# Minibinder variants against ribonuclease P protein

The target is the ribonuclease P protein component from Actinomycetaceae.

Target sequence: MLRAENRLTRQEGFATTLRKGSKSGNNVLVVSVLPVSDDRPTRAGIIVGKRQVPRSSARNRIKRRLRPLVQSRLSPLPRGSTVVVRALGGADNVSSEELGRNLDRLLALALKKSRRPRAVEAPVNHE

Starting binder: DISAEEIQQLIISVARIKGIFEDLLEDAKENGDSEEYIELLEEVIDTLGKMFIYLDKLDEVDYDD

Backbone model:
């Protein structure tokens, strides 16, 4: 459950975070993080693609599992940040503990991308 | 008709490409490259960011409200 002060609304924050946020993802989750300079609490939102997860009961289950996992991971983020967590088809097939580990890894990677542009050339190591 | 797997692959790929341009932008700013080049990079990055909005529409995303 996301506390009201930590929740993005469709009118505020989702589109901006999705458009401008630094992203990290796999076949379970895609995370977008937008660090902003303000004193508001960090806010988060969750989206689930209907083409990824066609059954509404499954999408609601994914959201219920993600809310507490996301809430507990907001305090390490810079104040005023916004986060959107997108669940993909693999999200319903993993335990809540594994979702949390994915979320930790992906948040860390997305934050690293948002903070530290380097003069060194980015590595291009993909399979 | 676009598949769920194709949408997923596009989301991941656009994120990767956007990251490359973001690195180029930060390098350009650090090196003091021309304002024209920096503005071009910013425009490309903004365009790539807008693509996520369209990809989410194609994926018919369900918001947690």
């Amino acid at each position: 459950m996301l506390r009201a002060e930590n929740r993005l609304t469709r009118q505020e924050g989702f589109a901006t975070t999705l458009r401008k946020g630094s992203k990290s993802g796999n076949n379970v989750l895609v995370v977008s993080v937008l660090p902003v300079s303000d004193d508001r609490p960090t806010r988060a939102g969750i989206i689930v693609g209907k083409r990824q997860v066609p059954r509404s009961s499954a999408r609601n289950r994914i959201k219920r599992r993600l809310r507490p996992l996301v809430q507990s991971r907001l305090s390490p983020l810079p104040r005023g940040s916004t986060v959107v967590v997108r669940a993909l088809g693999g999200a319903d097939n993993v335990s809540s503990e594994e979702l949390g580990r994915n979320l930790d890894r992906l948040l860390a990677l997305a934050l690293k991308k948002s903070r530290r542009p380097r003069a060194v050339e980015a590595p291009v190591n993909h399979e | 008709d676009i598949s769920a797997e194709e949408i997923q692959q596009l989301i991941i790929s656009v994120a990767r490409i956007k990251g490359i341009f973001e690195d180029l932008l930060e390098d350009a700013k650090e090196n003091g490259d021309s304002e024209e080049y920096i503005e071009l990079l910013e425009e490309v990055i903004d365009t790539l960011g807008k693509m996520f909005i369209y990809l989410d529409k194609l994926d018919e995303v369900d918001y947690d409200d």

All structures and binding effects described here are computed predictions, not measurements.

## G49Q + D56S

Problem: How does the starting binder fare with G49Q + D56S, both in helix 2?

Solution: It comes out far behind in the prediction, with no reliable binding pose. Originally, binder Gly49 grazes target Leu18 and Arg19, and Asp56 forms a salt bridge with target Arg86. Glutamine may crowd that target helix, but this variant cannot separate the two mutations.

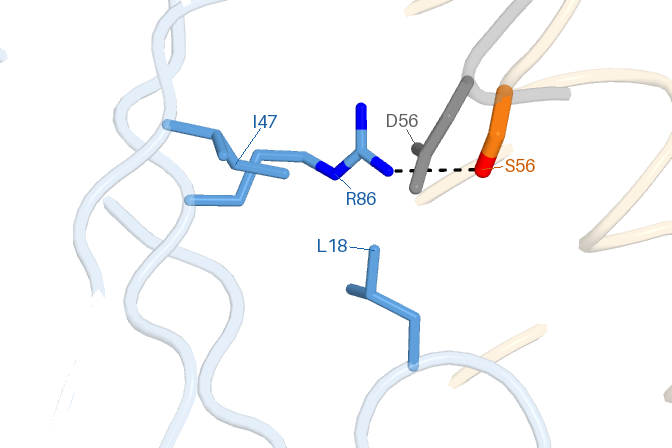
D56S beside target Leu18, Ile47 and Arg86, with the old side chain gray, the new one orange and target residues blue. Each close-up shows one of several predicted models, with close polar atoms joined by dashes; the text counts only contacts that most of the models share.

## Q8R

Problem: What does Q8R do in helix 1?

Solution: It is predicted to be helpful, and this variant becomes the current lead. Binder Gln8 rests against target Leu88, whereas Arg8 only brushes target Asn27 and Gln52. Arginine is long and can donate hydrogen bonds, but these light contacts do not explain the gain.

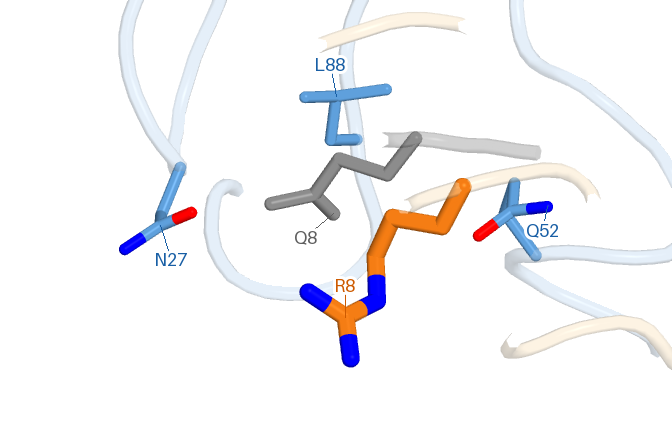
Q8R with target Asn27, Gln52 and Leu88.

## E30D

Problem: Does shortening an acid in helix 1 with E30D matter?

Solution: The mutation is predicted to be harmless but brings no gain, so it is dropped. Binder Glu30 has no lasting target contact, and Asp30 keeps the charge while just reaching target Arg118.

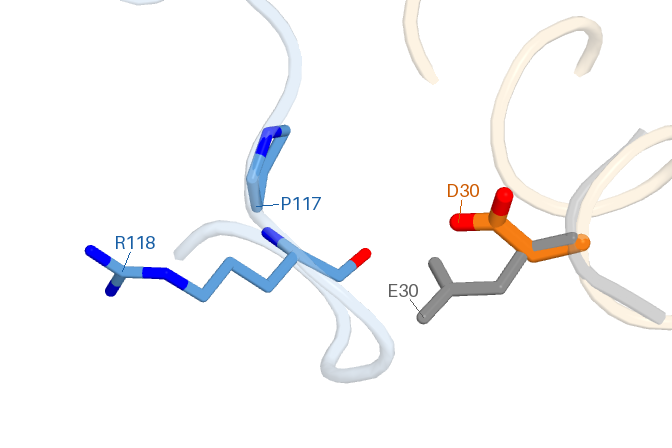
E30D near target Pro117 and Arg118, with the old binder overlaid on the new pose.

## E60N

Problem: What happens with E60N, in the loop after helix 2?

Solution: Predicted binding is about the same, and the current lead stays. Like Glu60, binder Asn60 lies against target Lys50 and pairs with it backbone to backbone, which needs no side-chain charge. Binder Leu58 adds a backbone hydrogen bond to target Arg51, without evident benefit.

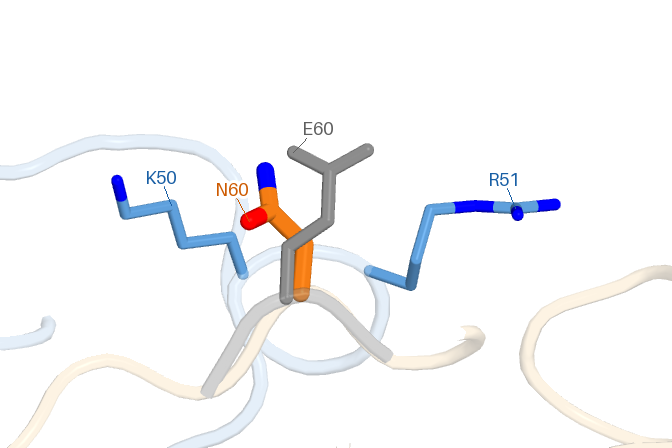
E60N beside target Lys50 and Arg51.

## N31D

Problem: What is the effect of adding an acid to helix 1 with N31D?

Solution: The variant comes out level in the prediction and is not kept. Neither asparagine nor aspartate holds a target contact here, so the extra charge apparently finds no partner.

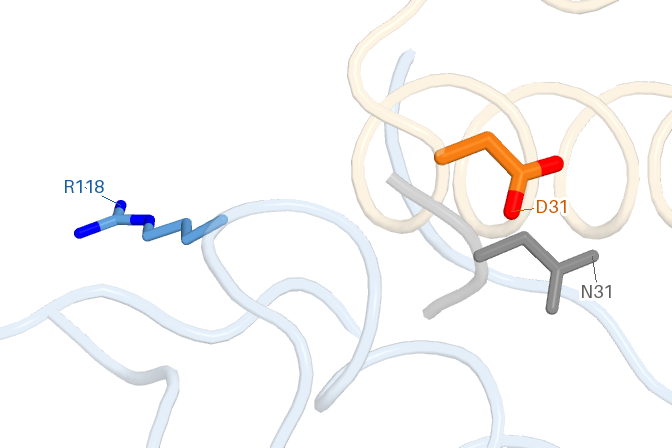
N31D with target Arg118.

## A4G + D59P

Problem: How does the binder respond to A4G + D59P, early in helix 1 and at the end of helix 2?

Solution: The pair is predicted to be very harmful, leaving no dependable pose, and is rejected. In the current lead, Ala4 touches target Arg51 and hydrogen-bonds through the backbone to Gln52. Binder Asp59 bonds with the backbone of target Lys50 and Arg51, and also with Gln52. Glycine can loosen a helix and proline lacks an amide hydrogen, so either could disrupt the hold on this loop.

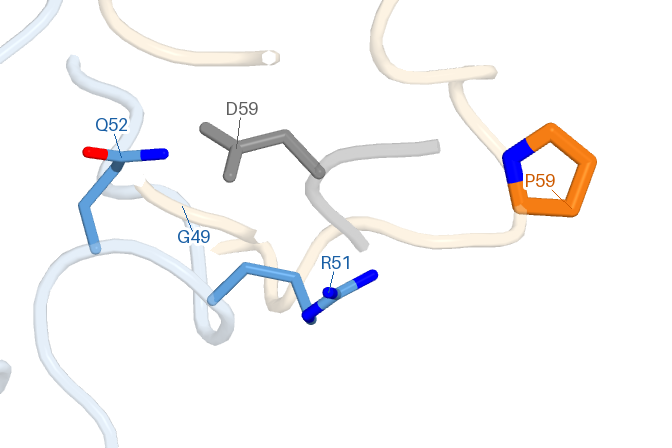
D59P near target Gly49, Arg51 and Gln52, with the variant overlaid on the earlier pose.

## G49A + D64E

Problem: What follows from G49A + D64E, small enlargements in helix 2 and the C-terminal tail?

Solution: This variant is predicted to bind more weakly and is set aside. Binder Ala49 presses on target Arg19, and Ile53 loses target Ala15. Binder Asp64 has a salt bridge with target Arg67 and backbone pairing with Ile46, but Glu64 merely skims Lys63. Binder Asp62 also loses its pairing with target Val48. Both the helix and the tail seem displaced, though neither mutation is isolated.

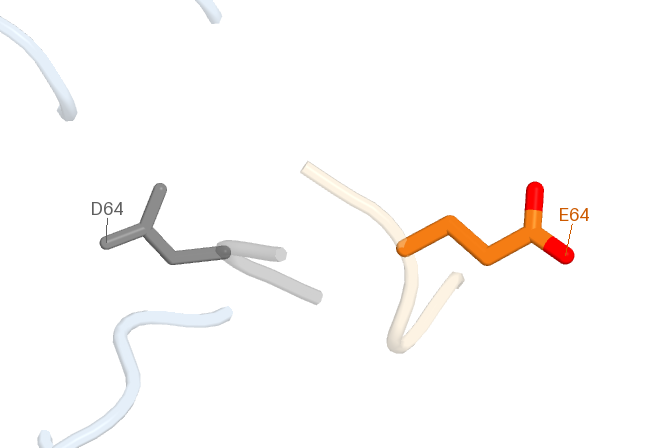
D64E, with the old binder overlaid on the new pose and no target residue close enough to draw.

## F52L + D59Y

Problem: How does F52L + D59Y in helix 2 compare with the current lead?

Solution: It falls far behind in the prediction, with no convincing pose, and is discarded. Binder Phe52 normally lies against target Lys23, while Asp59 hydrogen-bonds to the target's Lys50–Gln52 loop. Leucine offers less surface, and tyrosine may be too bulky for the loop. Either could be responsible.

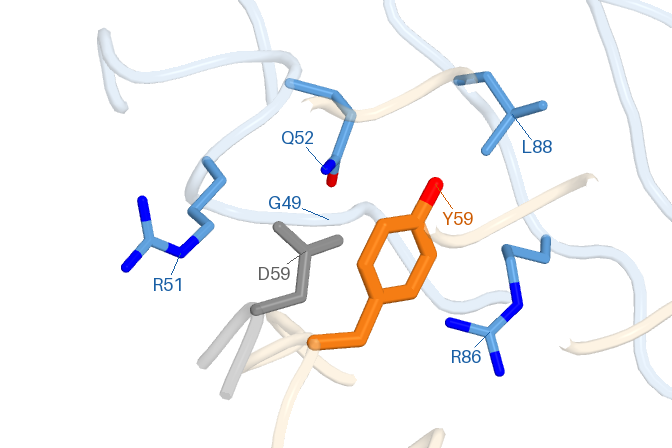
D59Y with target Gly49, Arg51, Gln52, Arg86 and Leu88.

## I11Y

Problem: What does an aromatic ring do in helix 1, as in I11Y?

Solution: It is predicted to be harmless, and the current lead is unchanged. Binder Ile11 sits against target Arg86, while Tyr11 leans on Lys23 instead, and binder Asp1 gains a salt bridge with target Arg51. The ring seems to trade one packing partner for another.

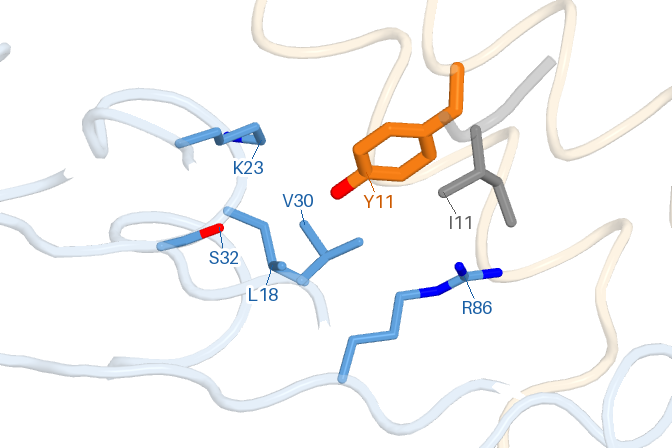
I11Y among target Leu18, Lys23, Val30, Ser32 and Arg86.

## D46E + K57E

Problem: What comes of D46E + K57E in helix 2?

Solution: The variant is predicted to bind more tightly and becomes the current lead. Binder Asp46 scarcely reaches target Arg19, and Lys57, Glu46 and Glu57 have no steady target contact, so contacts do not explain the result. More negative charge may suit this basic target, or glutamate may support the helix better than aspartate. Neither mutation can be credited alone.

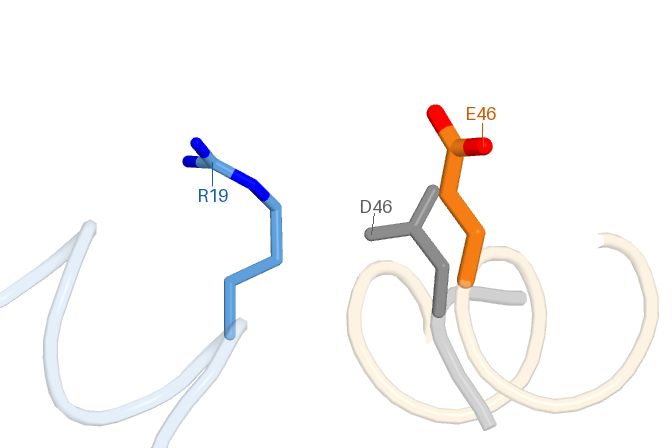
D46E near target Arg19.

## E60Q + D64V

Problem: How does the tail respond when E60Q + D64V removes two acids?

Solution: The pair is predicted to be harmful and is not kept. Binder Gln60 preserves the contacts with target Lys50 and Arg51. Val64 retains only a backbone hydrogen bond to target Lys63, giving up Ile46 and the Arg67 salt bridge, and binder Asp62 unpairs from target Val48. These losses point toward D64V, without proving it responsible.

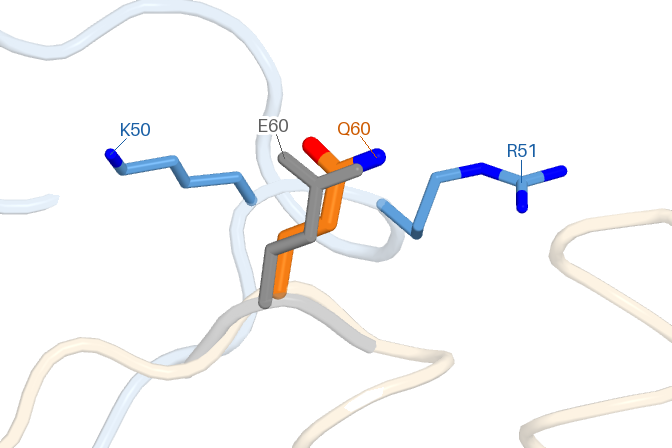
E60Q beside target Lys50 and Arg51.

## G49M

Problem: What does G49M do in helix 2?

Solution: Predicted binding is weaker, so the current lead keeps glycine. Binder Met49 lies against target Arg19 and Lys20, but Ile53 loses target Ala15, as it does in the variant containing G49A. A side chain here probably props helix 2 away from the target, which would also fit the result with G49Q.

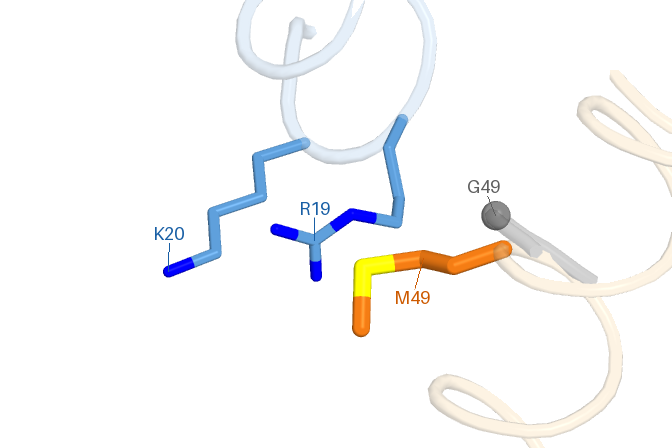
G49M beside target Arg19 and Lys20.

## K18L

Problem: Does swapping a charge for a hydrophobe with K18L matter in helix 1?

Solution: The prediction is essentially unchanged, and the mutation is dropped. Binder Lys18 hydrogen-bonds to the backbone of target Gly21, whereas Leu18 rests on target Lys23. Binder Phe52 and Ile53 also gain contact with the target's Leu18. The added packing may simply offset the lost bond.

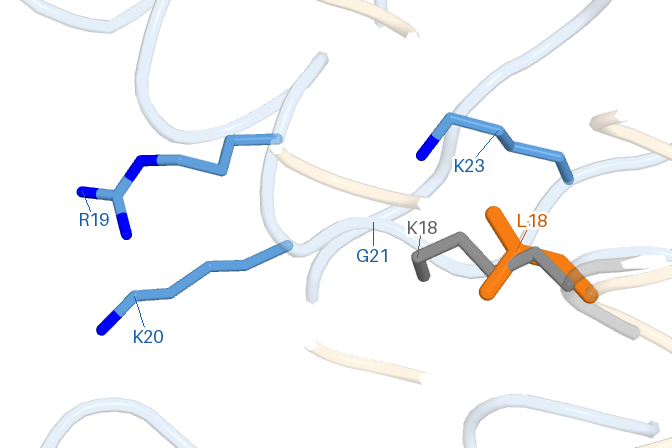
K18L with target Arg19, Lys20, Gly21 and Lys23.

## E60F

Problem: How does the loop after helix 2 take E60F?

Solution: This variant comes out behind in the prediction and is set aside. Binder Phe60 keeps the backbone pairing with target Lys50 and still touches Lys50 and Arg51, so the contacts do not explain the decline. Since uncharged asparagine is tolerated, the bulky hydrophobic ring is a likelier cause than lost charge alone.

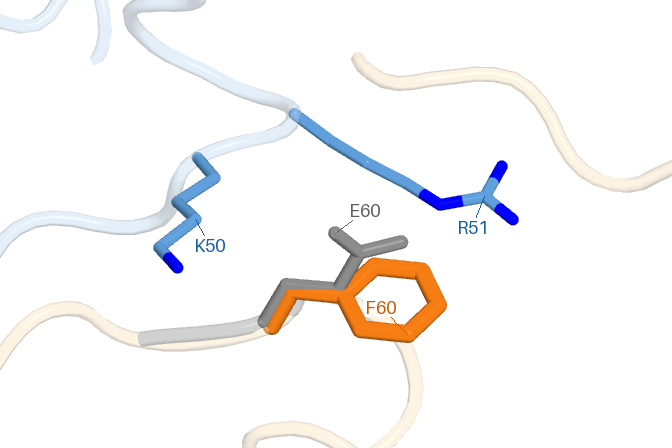
E60F beside target Lys50 and Arg51.

## I12D

Problem: What is the effect of I12D in helix 1?

Solution: It is predicted to be severely harmful, with no trustworthy pose, and is rejected. Binder Ile12 makes a hydrophobic contact with target Leu88. Aspartate would put a charge against that nonpolar surface, probably at a high cost in shed water, even though the target is basic overall.

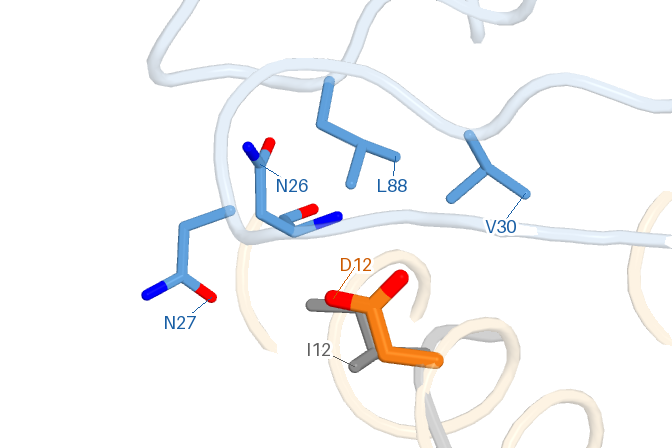
I12D near target Asn26, Asn27, Val30 and Leu88, with the variant overlaid on the earlier pose.

## I11R + E26R

Problem: What happens when I11R + E26R adds two arginines to helix 1?

Solution: The variant is predicted to bind far more weakly, with no well-defined pose, and is discarded. In the current lead, Ile11 lies against target Arg86 and Glu26 lightly touches target Arg116. Each mutation would set arginine beside arginine, so repulsion is plausible at either site.

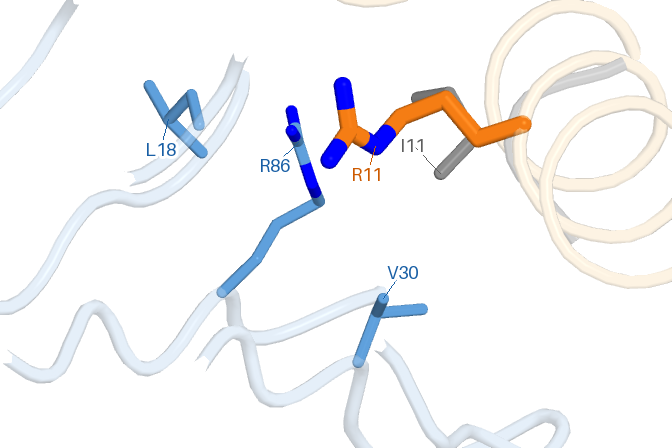
I11R near target Leu18, Val30 and Arg86, with the variant overlaid on the earlier pose.

## D56S

Problem: What does D56S do on its own in helix 2?

Solution: It comes out ahead in the prediction and becomes the current lead. Binder Ser56 replaces the salt bridge to target Arg86 with a hydrogen bond. Binder Phe52 now reaches target Leu18 and Arg86, and Ile53 also meets Leu18, suggesting that the smaller residue lets the helix settle closer. This implicates G49Q in the earlier pairing, although that variant has a different background.

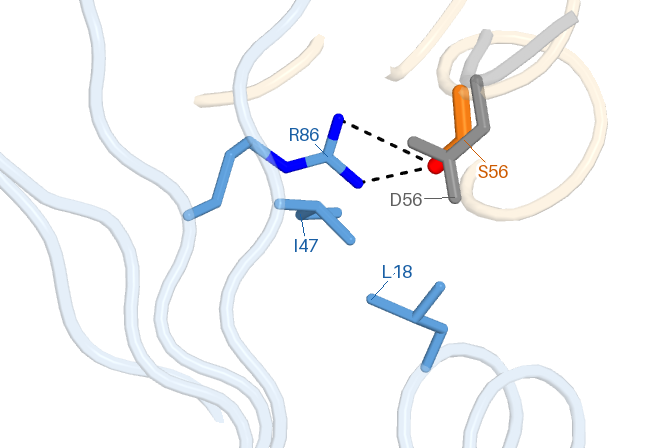
D56S with target Leu18, Ile47 and Arg86.

## What the predictions favor

The best design carries Q8R + D46E + D56S + K57E. It comes out far ahead of the starting binder in the prediction, with a confidently modelled interface.

Final binder: DISAEEIRQLIISVARIKGIFEDLLEDAKENGDSEEYIELLEEVIETLGKMFIYLSELDEVDYDD

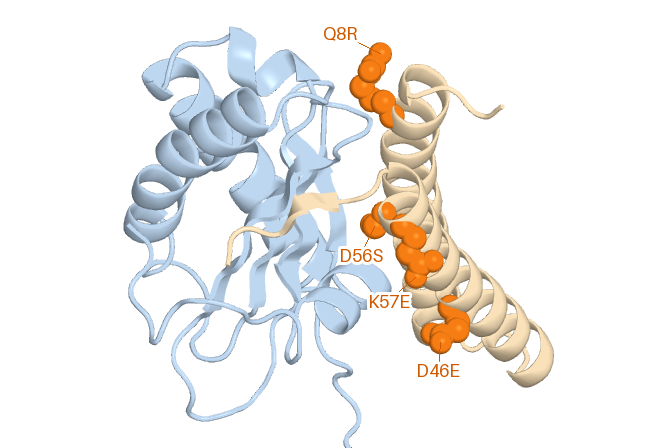
The final complex, with the target pale blue, the binder pale orange and side chains that differ from the start as orange spheres.

The predictions favor an acidic tail paired along the target's Ile46–Lys50 stretch. Binder Asp62 forms salt bridges with target Arg59 and Lys63, Asp64 with Arg67, and Asp65 with Arg10, while Val61 and Tyr63 cover Ile47. Binder Asp59 holds the Lys50–Gln52 loop, and position 60 suits glutamate or asparagine better than phenylalanine. Every variant changing Asp59 or Asp64 falls behind, though always with a second mutation.

In helix 1, the predictions favor Arg8, which in the final model hydrogen-bonds to target Gln52, along with isoleucine or tyrosine at 11 and hydrophobic Ile12 against target Leu88. Binder Asp23 and Glu26 pair with target Arg116. Helix 2 does best with glycine at 49, Phe52 and Ile53 around target Leu18, small polar Ser56 beside Arg86, and glutamates at 46 and 57, which are tested only together.

The changes to avoid are a side chain at binder position 49, a charge against target Leu88 like that of Asp12, and probably new arginines facing target Arg86 or Arg116.